Target, a PTS EIIB type-2 domain-containing protein from Bacilli (possibly just one domain of it): MANNKKNILFVCATGIATSTVVAEKTMDFLHENGLDADYVQTNVASLPEYDKNDADLIVATTEVPYETGIPVIRALPLITGIGADKVLDDIKKEIEK

Starting nanobody (VHH): QVQLQESGGGLVQAGGSLRLSCTTSGFTSSIFSISWFRQAPGEEREFVGRIVLNRGRTRYADSVKGRFTISRDNAKNTFYLQMNSLKTEDTAVYYCAARLRGGSEDYWGQGTQVTVSS

The predicted pose of the binder on its target:
Amino acid sequence: MANNKKNILFVCATGIATSTVVAEKTMDFLHENGLDADYVQTNVASLPEYDKNDADLIVATTEVPYETGIPVIRALPLITGIGADKVLDDIKKEIEK
Amino acid sequence: QVQLQESGGGLVQAGGSLRLSCTTSGFTSSIFSISWFRQAPGEEREFVGRIVLNRGRTRYADSVKGRFTISRDNAKNTFYLQMNSLKTEDTAVYYCAARLRGGSEDYWGQGTQVTVSS
């Protein structure tokens, strides 16, 4: 049986407070839906050190100005509360792939 | 708490080989990645390579590709940097760093000196 745990990069421009909130909300939602993932929190400056072989999804509260080869979901709605359900559903769809 | 210790540094002639070790304690099952960095005097710290553990994949800086290899010893929770075809420009203090699953911070060792003489 495939042990296909996905890797998520949670990305913000500065500080980790917003990516921590985003990570907590995302992982809670995934667990409530019977899903799991590995993740780390990082910043835009460190993104060139990762490629599609290292991670399956970027969840970012900021613009990602590079073509990384990794799908990007903008997750500011998880902070603001407006449109959060749509973002969580999009994340779930990417993890289910 | 989380501790990393590098060892295996020393003096080696150009063209030679050296194997560094990074011994981890306290969090081996929680590690997301192990990275190697190096820093020569008066220079910025430079990325050397990384292994992401849930996939076993490695990535190397262009300056060391084909010469350096990262591996692990599952029995001892030790990670290695095998350095072949060493050049004088490889002279630096080498550091290993761990990123834990769910983490945003790296845990660093104290470094080990590698000196390559001609």

The site centred on the target's D38–Q41 strand, its N7, and the helix and acidic loop spanning E49–D56. The nanobody's CDR3 paired with the strand, CDR1 rested against it, and CDR2 reached N7 and the acidic stretch. Numbering is sequential along each chain and follows no antibody scheme. All structures and outcomes here were predicted computationally, and none was checked by experiment.

Each round modified the reference, meaning the best design up to that point.

### Round 1: S33Y

S33Y replaced a CDR1 serine that had no stable contact with the target. The variant came out far ahead in the prediction and became the reference. The new tyrosine packed against target Y50 and hydrogen-bonded to it, while binder F32 gained contact with target Y39. The larger ring probably bridged a gap that serine could not.

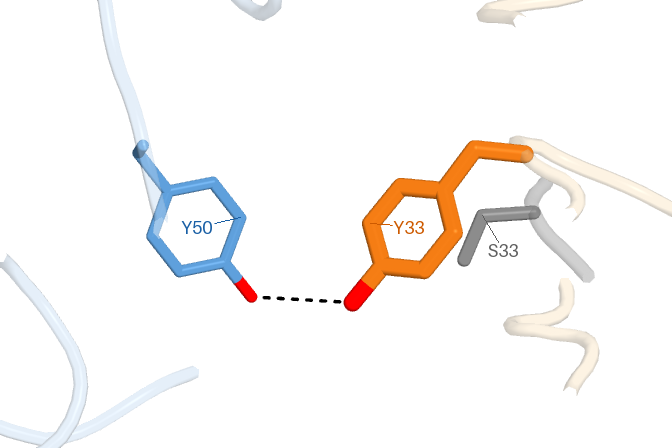
S33Y beside target Y50, with the old side chain in gray, the new one in orange and the target in blue. Each close-up shows one of several predicted models, with close polar atoms joined by dashes; a bond that most other predictions lack is treated as absent in the text.

### Round 2: V52P/R101S

Before V52P/R101S, V52 in CDR2 rested against target D54, and R101 in CDR3 formed a salt bridge with target D38. The pair fell far behind. P52 only grazed target N53 and D54, S101 hydrogen-bonded to D38, and binder N54 lost its own bond to D38. Proline may have distorted CDR2, though either change could have been responsible.

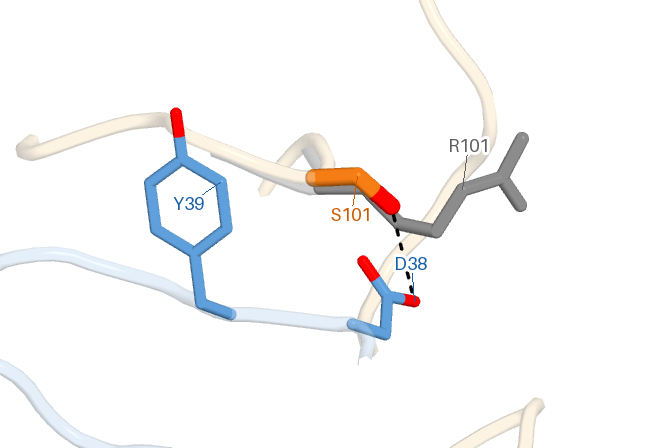
R101S with target D38 and Y39.

### Round 3: R55Y

R55Y changed a CDR2 arginine that initially paired with target D56 but now merely brushed it and N4–N7. The prediction put this variant far behind. Y55 could not be placed reliably, so the contacts offered no explanation.

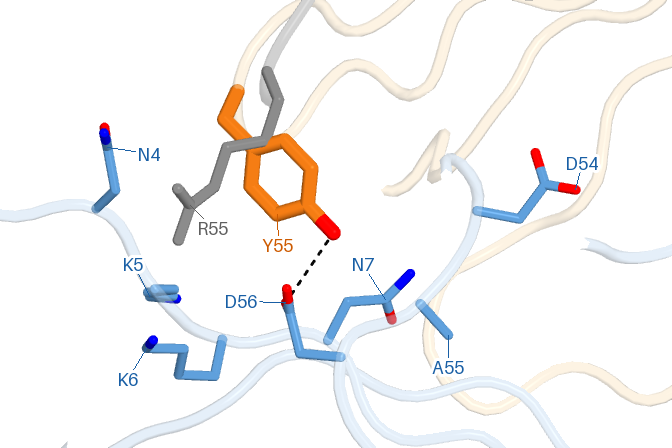
R55Y with target N4–N7 and D54–D56.

### Round 4: R99M/R101N

R99M/R101N removed two CDR3 arginines: R99 touched target V40 and hydrogen-bonded to the Q41 backbone, while R101 paired with target D38. The result was about level with the reference, which was retained. M99 kept only the V40 contact, and N101 hydrogen-bonded to target D38 and the Y39 backbone. Binder Y33 lost its hydrogen bond to target Y50, so gains and losses may have cancelled.

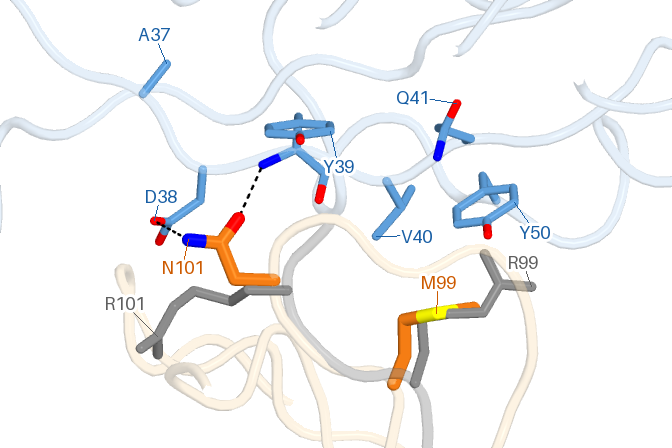
R99M/R101N with target A37–Q41 and Y50.

### Round 5: R55G/R99M

R55G/R99M replaced the CDR2 arginine skimming target N4–N7 and D56, plus the CDR3 arginine at target V40 and Q41. This combination came out ahead, and both changes were carried forward. G55 made no lasting contact, and M99 stayed against V40. Binder N54 traded its bond to target D38 for packing against K5 and N7 and a backbone hydrogen bond to N7. Glycine's flexibility may have let its neighbour settle, but neither change was tried alone.

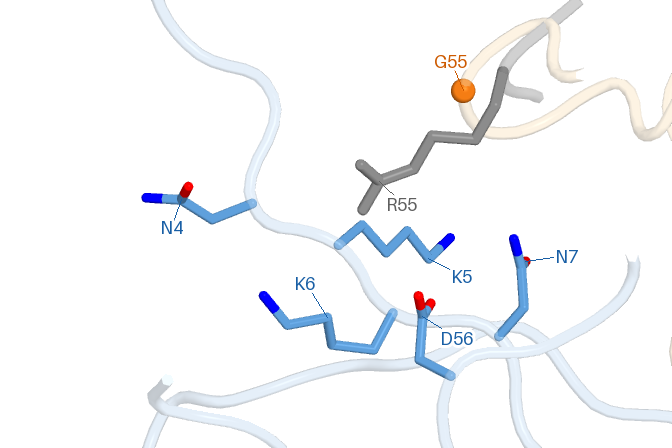
R55G with target N4–N7 and D56.

### Round 6: N54S/S104P

N54S/S104P altered two loops. N54 in CDR2 had packed against and hydrogen-bonded to target K5 and N7, while S104 in CDR3 touched target I16 and Q41. The variant landed far behind. Neither new residue had a trustworthy modelled position, leaving the cause unclear.

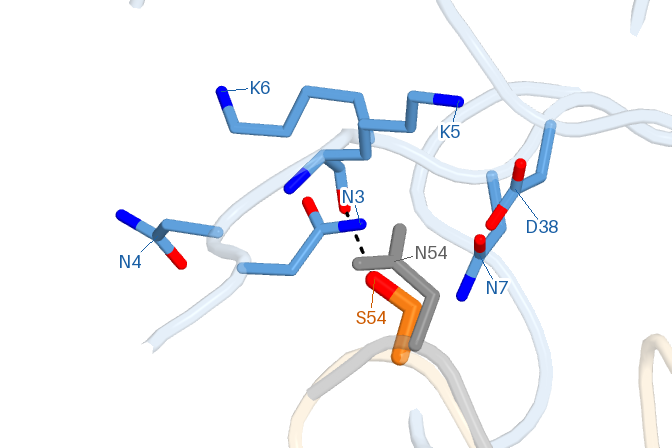
N54S with target N3–N7 and D38.

### Round 7: S29G/R101N

In S29G/R101N, the CDR1 serine had no steady partner, while R101 paired with target D38 but also sat near the positive K5. The design moved ahead in the prediction and became the reference. G29 also found no steady partner, and N101 hydrogen-bonded to target D38 and the Y39 backbone. Binder R57 lost a bond to the target K52 backbone.

Asparagine plausibly satisfied D38 without repelling K5. However, R101N was also part of the level result in round 4, so S29G or the surrounding sequence may have mattered.

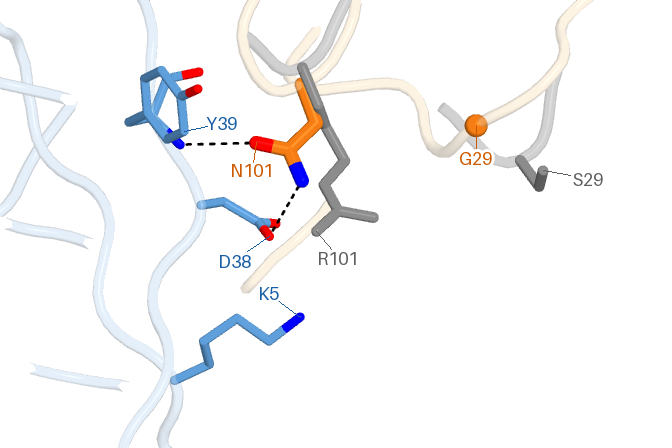
S29G/R101N with target K5, D38 and Y39.

### Round 8: V52M/G103S

V52M/G103S enlarged the CDR2 valine against target D54 and a CDR3 glycine paired backbone to backbone with target Q41. It trailed the reference by a wide margin. Both contacts survived, but binder N54 lost its backbone bond to target N7, and binder R59 lost contact with target N53. The extra bulk may have nudged CDR2 out of place.

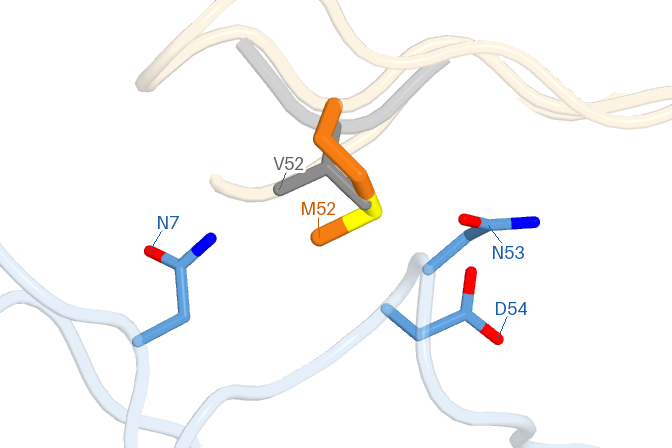
V52M with target N7, N53 and D54.

### Round 9: N54S/R57Q

Both changes in N54S/R57Q lay in CDR2, where N54 engaged target K5 and N7, and R57 touched target N53 and salt-bridged to D56. The variant came out far behind. S54 retained only the K5 backbone bond, and Q57 scarcely reached N53. Losing the N7 contacts, the charge pair, or both probably explained the drop.

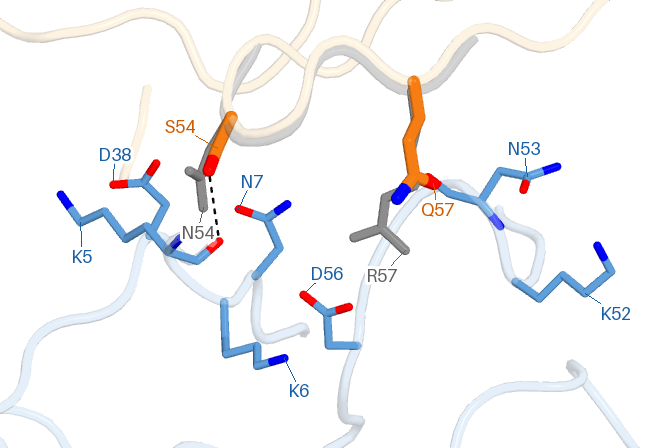
N54S/R57Q with target K5–N7, N53 and D56.

### Round 10: V52L/G103S

V52L/G103S revisited the valine at target D54 and the glycine bonded to target Q41. In the prediction it finished far behind. L52 touched both N7 and D54 on the target, and S103 kept the backbone pairing, yet the same binder N54 and R59 contacts vanished as in round 8. Both rounds shared G103S, so the serine was as plausible a cause as crowding at position 52.

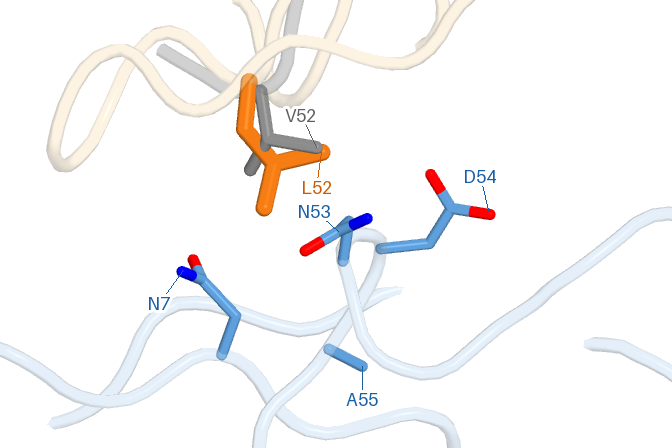
V52L with target N7 and N53–A55.

### Round 11: R50E

R50E reversed the charge of a CDR2 arginine that hydrogen-bonded to the target E49 backbone and salt-bridged to D54. This single change left the design far behind. The glutamate's placement was uncertain, but repulsion from the acidic patch and loss of the salt bridge were likely causes.

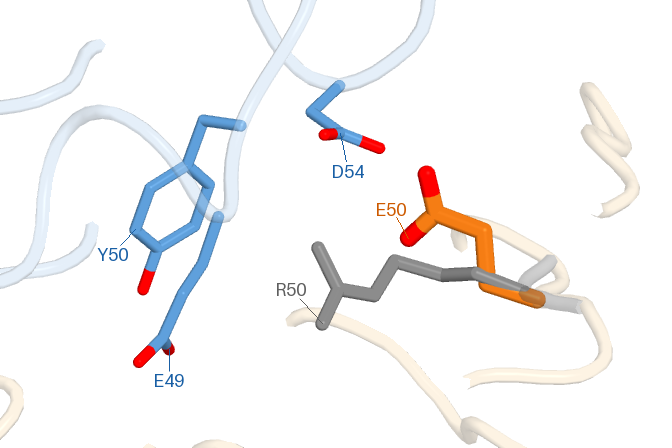
R50E, overlaid on the earlier design's pose, with target E49, Y50 and D54.

### Round 12: G102F/G103M

G102F/G103M put large side chains on two CDR3 glycines whose backbones paired with target Y39 and Q41. The prediction placed it far behind. Both pairings persisted, and F102 added packing against Y39, but binder N101 lost its bond to the Y39 backbone. The loop may have needed glycine's conformational freedom to lie along the strand without strain.

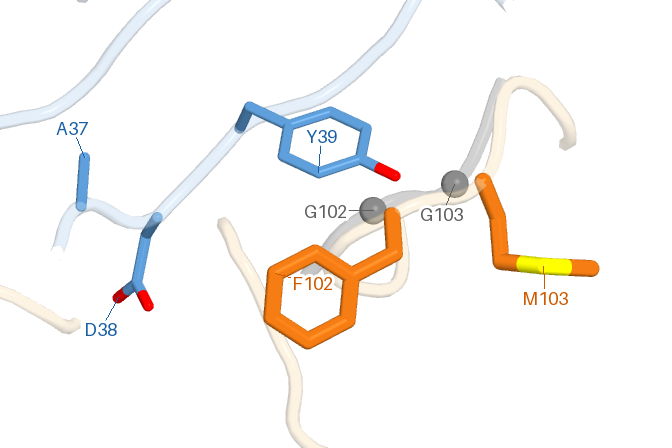
G102F/G103M with target A37–Y39.

### Round 13: N54S/S104P

N54S/S104P returned, now on the reference carrying G29 and N101, again replacing the contacts with target K5 and N7 and with I16 and Q41. It came out far behind here too. S54 held only the K5 backbone, P104 hardly met Q41, and binder G103 lost its backbone bond to Q41. Serine was probably too short to engage N7, and proline's rigid ring may have disrupted the strand pairing.

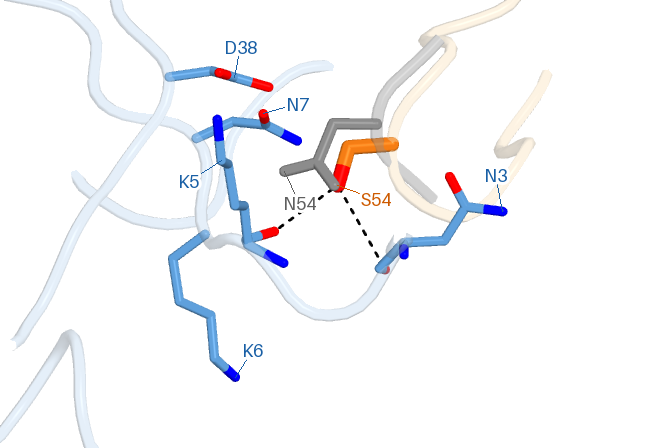
N54S with target N3, K5–N7 and D38.

### Round 14: V52T/N101R

V52T/N101R changed the valine against target D54 and the asparagine bonded to target D38 and Y39. The design dropped far behind. T52 made only glancing contacts, while R101 regained the D38 salt bridge but lacked the Y39 bond and sat near target K5 again. Looser packing and charge repulsion could each have contributed.

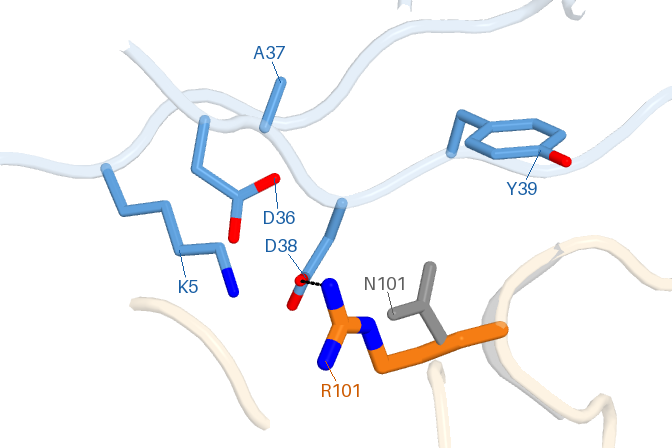
N101R with target K5 and D36–Y39.

### Round 15: Y33S/N101R

Y33S/N101R restored two starting residues, replacing the tyrosine on target Y50 and the asparagine on target D38 and Y39. This put the variant far behind. S33 lost the Y50 contacts, and R101 paired with D38 close to K5. Given round 1, removing the tyrosine probably accounted for much of the loss.

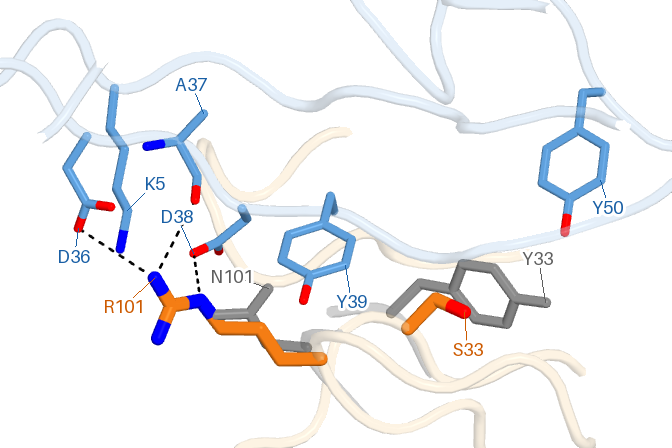
Y33S/N101R with target K5, D36–Y39 and Y50.

### Round 16: N54Q/R59M

N54Q/R59M lengthened the CDR2 asparagine at target K5 and N7 and replaced a nearby arginine. That arginine had salt-bridged to target D51 and D54, touched N53 and hydrogen-bonded to the E49 backbone. The pair ended far behind in the prediction. Q54 kept most contacts but lost a hydrogen bond to N7, while M59 merely packed against N53 and D54. Losing the positive charge seemed the likelier cause, though it was not isolated.

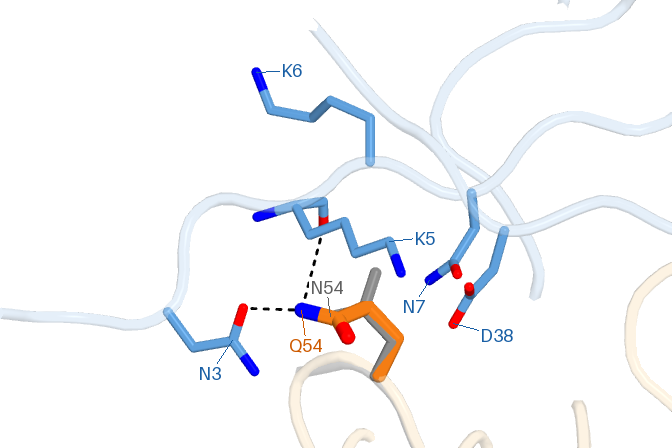
N54Q with target N3, K5–N7 and D38.

### The final design and what the predictions favored

The best design came from round 7. It carried S29G/S33Y/R55G/R99M/R101N and came out far ahead of the start, with a confidently predicted interface.

Final sequence: QVQLQESGGGLVQAGGSLRLSCTTSGFTGSIFYISWFRQAPGEEREFVGRIVLNGGRTRYADSVKGRFTISRDNAKNTFYLQMNSLKTEDTAVYYCAAMLNGGSEDYWGQGTQVTVSS

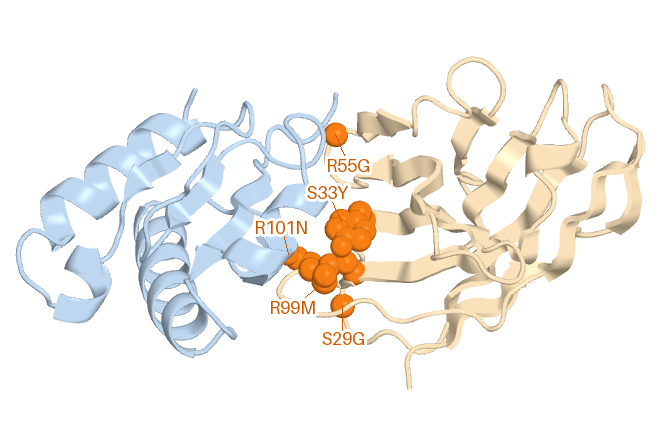
The whole final complex, with the target in pale blue, the binder in pale orange and side chains that differ from the start as orange spheres.

The clearest predicted preference was for tyrosine at binder position 33, against target Y50. The predictions also favored arginines at 50, 57 and 59 facing the target's acidic loop, although only R50 was changed alone. Elsewhere in CDR2, they favored a compact valine at 52, asparagine at 54 for target K5 and N7, and glycine at 55.

Along the target strand, the favored binder offered hydrophobic F32 and M99 to target V40 and a neutral hydrogen-bonding N101 to target D38 and Y39. Its G102 and G103 supplied the backbone pairing, followed by a small S104. Most of these preferences rested on paired changes, and F32 was never varied.

On this evidence, the predictions favored avoiding a negative charge at binder position 50, tyrosine at 55, proline at 52 or 104, a shorter or longer side chain at 54, and extra bulk at 52, 102 or 103.